Student: How does a binder grip a site where greasy side chains lie among acidic loops and exposed backbone groups that water already satisfies? The target is an RsmD family RNA methyltransferase from a Candidatus Saccharibacteria bacterium.

Target sequence: MRVISGRLSGRQFSSPGSNHTHPMSEKIRGALFSILGDIEGLSVLDPFSGSGAISIEAASRGAINIVAIDKDKQAYKTIVKSLQSLGLLDLIDVIFGNAITWSNAHKDTQFDIVVLDPPYDKVLYTTLIKLTRHVASSGILVVSLPGDEDGFSLVGFDKITRKSYGDAQLAFYRKIS

Starting minibinder, 77 residues: MLSPRARELIREAVEQGPRYLPTPEGRAEFRRLLERIARRFPGEEGWRLWSAFRQFLDDPERFARRNLGPREAALYR

Computed backbone of the complex, before any changes:
Amino acid sequence: MRVISGRLSGRQFSSPGSNHTHPMSEKIRGALFSILGDIEGLSVLDPFSGSGAISIEAASRGAINIVAIDKDKQAYKTIVKSLQSLGLLDLIDVIFGNAITWSNAHKDTQFDIVVLDPPYDKVLYTTLIKLTRHVASSGILVVSLPGDEDGFSLVGFDKITRKSYGDAQLAFYRKIS
Amino acid sequence: MLSPRARELIREAVEQGPRYLPTPEGRAEFRRLLERIARRFPGEEGWRLWSAFRQFLDDPERFARRNLGPREAALYR
Repeated sequence: MRVISGRLSGRQFSSPGSNHTHPMSEKIRGALFSILGDIEGLSVLDPFSGSGAISIEAASRGAINIVAIDKDKQAYKTIVKSLQSLGLLDLIDVIFGNAITWSNAHKDTQFDIVVLDPPYDKVLYTTLIKLTRHVASSGILVVSLPGDEDGFSLVGFDKITRKSYGDAQLAFYRKIS
Repeated sequence: MLSPRARELIREAVEQGPRYLPTPEGRAEFRRLLERIARRFPGEEGWRLWSAFRQFLDDPERFARRNLGPREAALYR
């Protein structure tokens, strides 16, 4: 996998060899960050991190206070190894565990950017709704969904845009509080 | 890409900041004002304008130097 832009542009990092992780493609990841624009100094929550690609790209583009979570032990180990190689261990807090367990222990923690890229068949809608609590006032939520999924309404959020990429889509929401 | 109006609002925010930012109360008031301004812009532009305001509030001198120029940055020395 490759860092697209920022201070680490062109650097490579490992993808997990697990059947349980489906990393966001470079094309879709590029589109995600193109819509986000300049994110220097902004904080990011990546609670279904997988390969760490979203967190790594955000760090390369100047984001700070990044939390990456994955419940798959092999994915976690791969993320840690990538962060060691890229010099990002001090910037990205990598947590092995369940995102909801982390959320319940950190109820007041909020981020400028929250990216929800769950495994499509293994995460409940109610889980995704609960994690929206971590979006700061006027912050942005990005949700990766199956391409054939209708989006969903979120109380307290306005939909900004939706971009389709065949079998996948990205939905962007702005917190209105 | 930000519209000319949004870019002018960023310049105005940087120019007005010294009136608000020296006190915690002024900073909180200015944050609320900038949020209201950014909310008037729909979609991606509203997010990008708020992101700029958020970056400015975090480090006003650095933001002004990166995005405007040394004259504006000097307001924060």

Tutor: It has to cover the hydrocarbon while offering partners to the polar groups it buries. All structures and outcomes here are computed predictions, plausible but unverified by measurement.

Student: Would R54A/R66H in the binder disrupt binding?

Tutor: Yes, predicted binding is badly disrupted. Binder R54 and R66 form salt bridges with target D112 and D38, respectively. Alanine and mostly neutral histidine probably cannot stand in for them, though this candidate has no reliable placement to inspect.

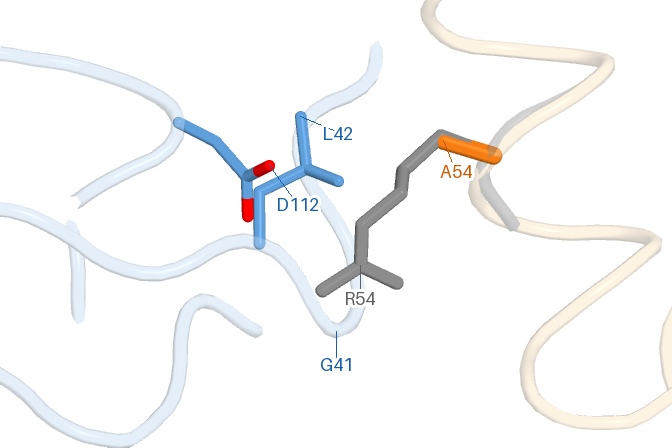
R54A overlaid on the earlier pose near target G41, L42 and D112, with the old side chain gray, the new one orange and target residues blue. These views use one predicted model apiece and draw its polar contacts as dashes; the text follows the consensus of the predictions, so the two can differ.

Student: True or false: G43R/E44D would boost affinity.

Tutor: False; predicted affinity falls steeply, and the binding geometry is uncertain. Binder G43, in a loop, grazes target I160 and R174, while E44 in helix 3 rests against target I35 and I160. Arginine may crowd the loop, and aspartate may be too short.

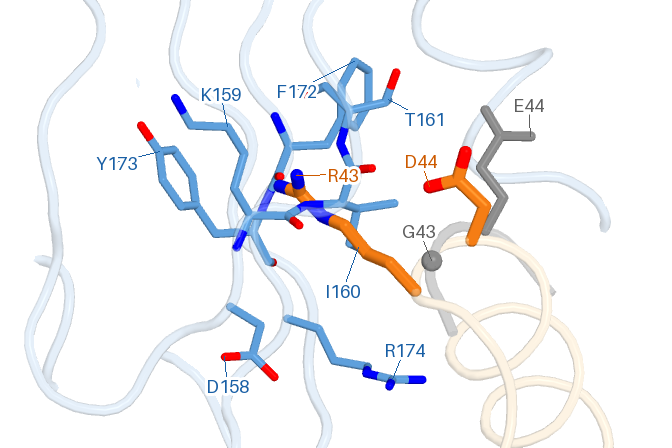
G43R/E44D overlaid on the earlier pose near target I160, F172 and R174.

Student: How does R39I/R66L compare with the current lead, still the starting design?

Tutor: It is predicted to fall far short, with no dependable binding mode. R39 in binder helix 2 hydrogen-bonds to the backbone of target I176, and R66 in helix 4 pairs with target D38. Hydrocarbon side chains can do neither, which may explain it.

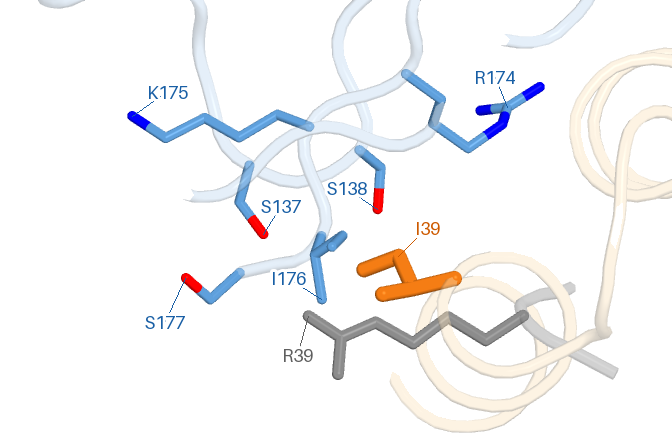
R39I beside target S138, R174 and I176.

Student: Evaluate E35Q/Q55K: better binder, worse, or equivalent?

Tutor: Far worse in the model, which cannot place it with confidence. Binder E35 hydrogen-bonds to target S137 and S138, and binder Q55 to the backbone of target D38. Adding positive charge near an acidic loop seems insufficient when particular hydrogen bonds are at stake.

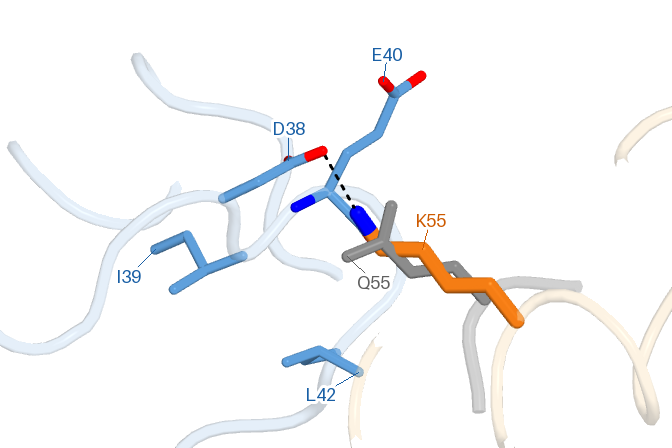
Q55K beside target D38, E40 and L42.

Student: Judge F30L/D58N: does binding drop?

Tutor: No, predicted binding climbs, and this becomes the current lead. D58 in binder helix 3 has no lasting contact, whereas N58 hydrogen-bonds to the backbone of target G41. A neutral amide may suit these acidic surroundings, although binder R54 loses contact with target L42. Position 30 stays off the interface, but its contribution cannot be separated.

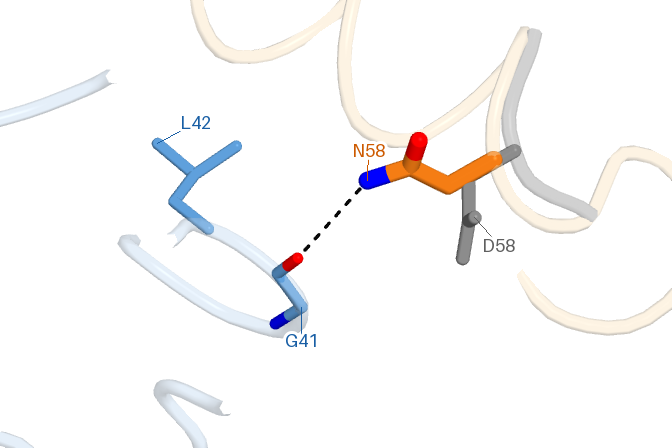
D58N beside target G41 and L42.

Student: Would Q16L/S51A disrupt binding?

Tutor: No, it enhances predicted binding, and both replacements carry forward. Binder S51 gives up a hydrogen bond to the backbone of target D38, and alanine only brushes D38 and L42. Binder Q55 gains a bond to the backbone of target E40, while binder R39 stops resting against target I176. Position 16 in helix 1 makes no sustained contact. These exchanges do not clearly explain the gain.

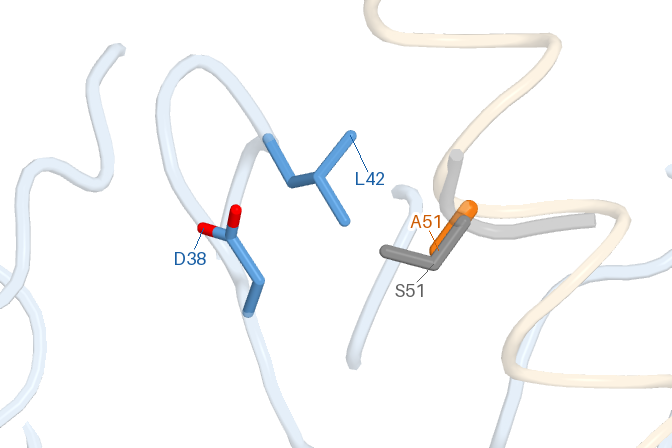
S51A beside target D38 and L42.

Student: True or false: W47M/R66Y would boost affinity.

Tutor: False; modelled affinity goes down sharply. W47 in binder helix 3 nestles among target L36, L42, I113, G139 and I140 and hydrogen-bonds to the L36 backbone. Methionine touches target I35, L36, I140 and I160 but lacks that bond, and binder Y66 loses the salt bridge to target D38. New contacts elsewhere, including binder E44 with target K163, apparently cannot compensate.

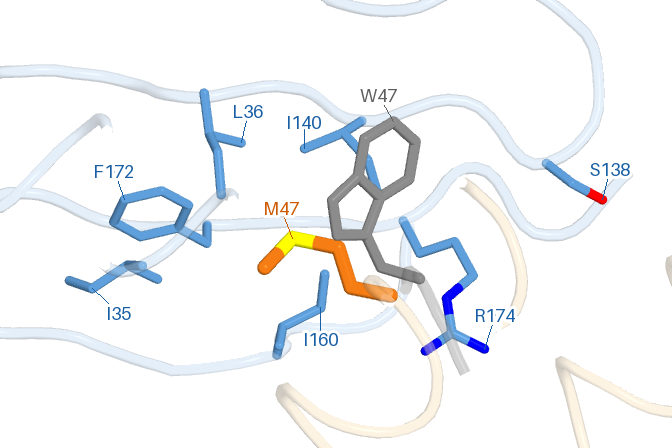
W47M among target I35, L36, I140 and I160.

Student: How does F41W/E44I compare with the current lead?

Tutor: It outperforms it in predicted affinity and takes over as lead. Binder I44 meets target I35 and I160 as glutamate does, plausibly with a better chemical match because it brings no charge to a greasy patch. In the binder's loop, W41 keeps the backbone hydrogen bond to target R174, and binder W47 gains contact with target D112. Neither replacement is tested alone.

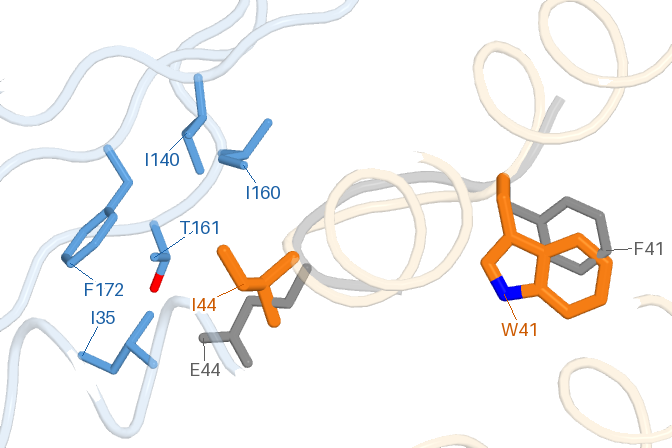
F41W/E44I with target I35, I140 and I160.

Student: Evaluate W50Y/R66E: better, worse, or equivalent?

Tutor: A worse binder, by prediction. Y50 in binder helix 3 keeps tryptophan's contact with target S138 and adds a hydrogen bond to target D112. However, binder E35 loses its hold on target S137 and S138. Binder E66 also forfeits the contacts with target D38 and E40, which probably repel it.

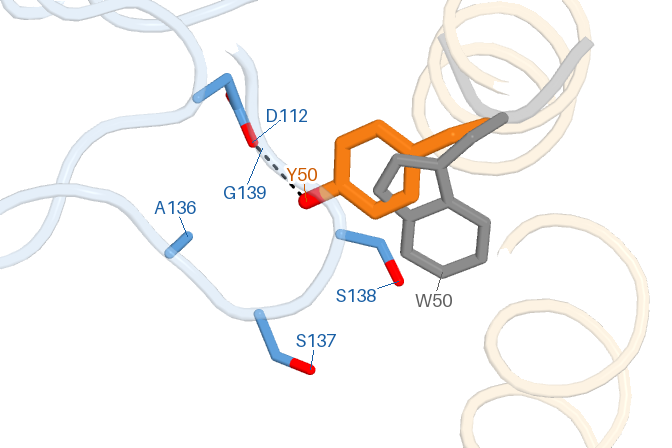
W50Y beside target D112, S137 and S138.

Student: Judge W50Y/R66L: does binding drop?

Tutor: Yes, predicted binding drops. Binder Y50 again bonds to target D112, while binder E35 and position 66 lose their partners. Leucine is neutral, so repulsion alone cannot explain both candidates. The missing arginine, the tyrosine or both may be responsible.

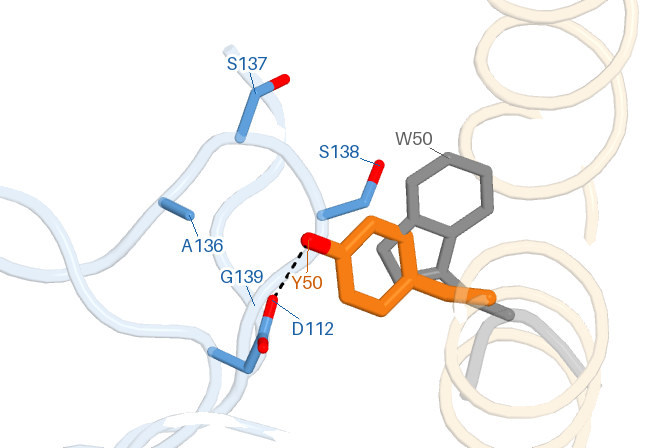
W50Y with target D112, S138 and G139.

Student: Would R39F/I44Y disrupt binding?

Tutor: Yes, severely, in the prediction. In the current lead, binder R39 touches target S177 and bonds through its own backbone to target R174. Phenylalanine lies against target I176 and S177 without that bond. Binder Y44 keeps isoleucine's partners and adds a bond to the backbone of target I35, but binder E35 loses both target serines. The two rings may shift the fit.

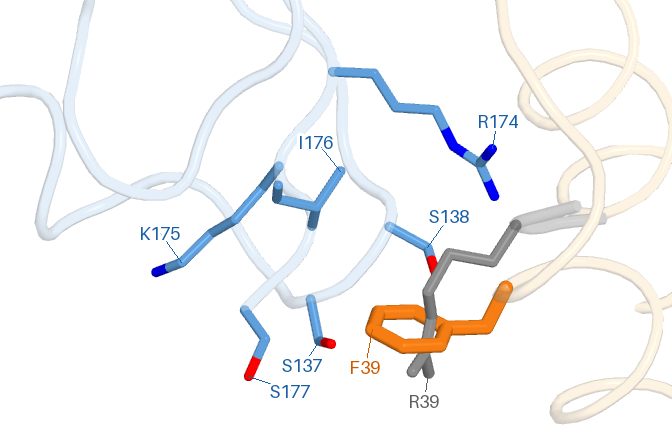
R39F beside target R174, I176 and S177.

Student: True or false: R39I/A51L would boost affinity.

Tutor: False; expected affinity goes down. Binder I39 trades its backbone bond for contacts with target S138, R174 and I176, and binder L51 presses against target L42, which alanine only skims. Meanwhile, binder W41 loses its bond to target R174, and binder Q55 its bond to target D38. The new contacts seem not to repay those losses.

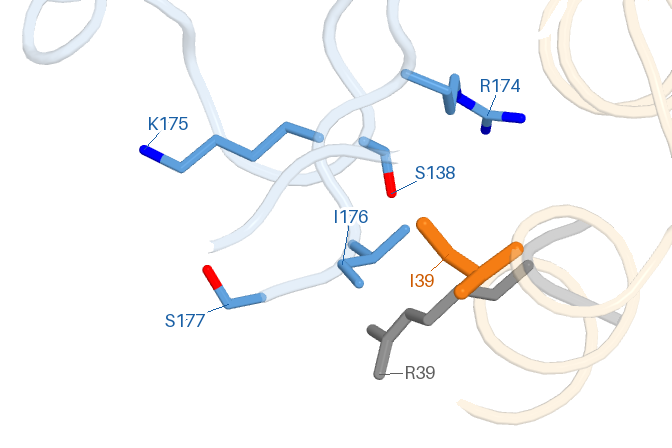
R39I with target S138, R174 and I176.

Student: How does W47Y/Q55K compare with the current lead?

Tutor: It falls far short in predicted affinity, and no trustworthy arrangement emerges. Tyrosine may fill binder W47's hydrophobic seat poorly, and lysine may fail to reproduce binder Q55's bonds to the backbone of target D38 and E40.

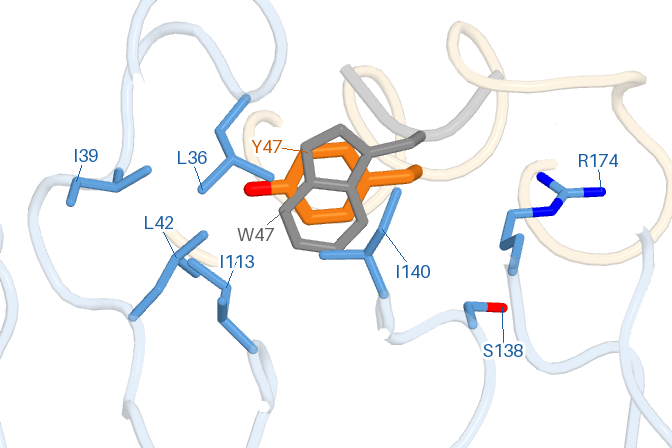
W47Y among target L36, L42, I113 and I140.

Student: Evaluate R48V/R62G: better, worse, or equivalent?

Tutor: Much worse, as modelled. R48 in binder helix 3 hydrogen-bonds to the backbone of target S34 and I35, whereas valine scarcely reaches target I35 and L36. Glycine in helix 4 removes R62's salt bridge with target E40. Either lost polar link could matter.

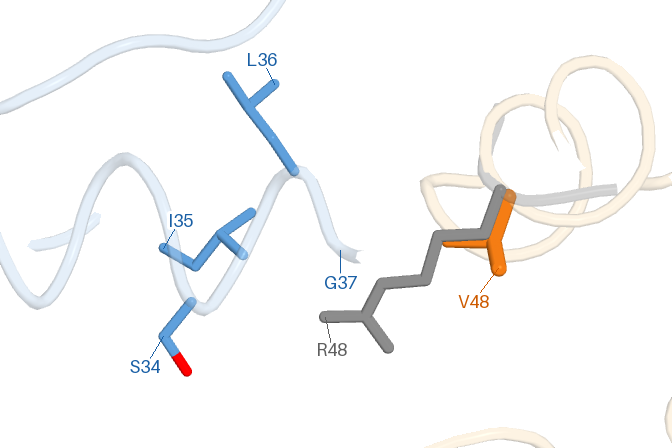
R48V beside target S34, I35 and L36.

Student: Judge W47Y/N67Y: does binding drop?

Tutor: Yes, predicted binding drops a long way. Binder Y47 retains only target L36 and I140 and loses the hydrogen bond, while binder E35 releases the target serines. Position 67 in helix 4 loses just a glancing contact with target D38, so the missing tryptophan is the likelier cause.

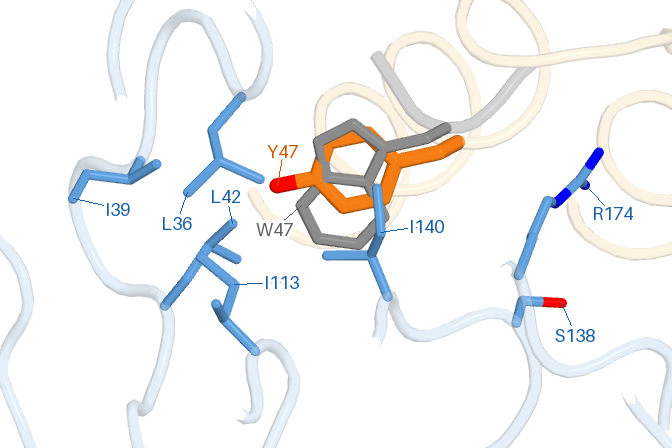
W47Y with target L36, S138 and I140.

Student: Which design is best overall?

Tutor: The one carrying Q16L/F30L/F41W/E44I/S51A/D58N. It is predicted to bind far better than the start, with a confidently modelled interface.

Final sequence: MLSPRARELIREAVELGPRYLPTPEGRAELRRLLERIARRWPGIEGWRLWAAFRQFLNDPERFARRNLGPREAALYR

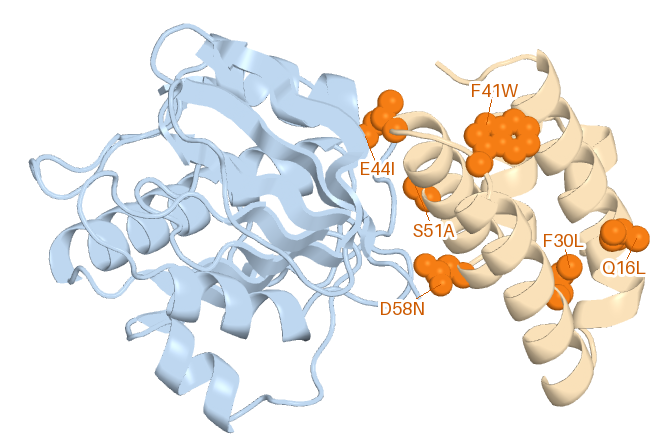
The final complex, with the target pale blue, the binder pale orange and side chains that differ from the start as orange spheres.

Student: What does this target want from a binder?

Tutor: The predictions favor a hydrophobic center on binder helix 3, with tryptophan at 47 for broad contact and a bond to the target backbone, and isoleucine at 44 against target I35 and I160. Around it, they favor binder R48 and Q55 bonding to target backbone, binder E35 and W50 meeting target S138, and binder backbone at 39, 41 and 43 engaging target R174. Binder arginines 54, 62 and 66 pair with target D112, E40 and D38, respectively.

Small alanine at 51 and neutral asparagine at 58 accompany predicted gains, although N58's hydrogen bond is not among the final contacts. The predictions disfavor replacing W47, removing interface arginines, or adding bulk at the expense of existing hydrogen bonds. Because the replacements come in pairs, each single-position preference remains an inference.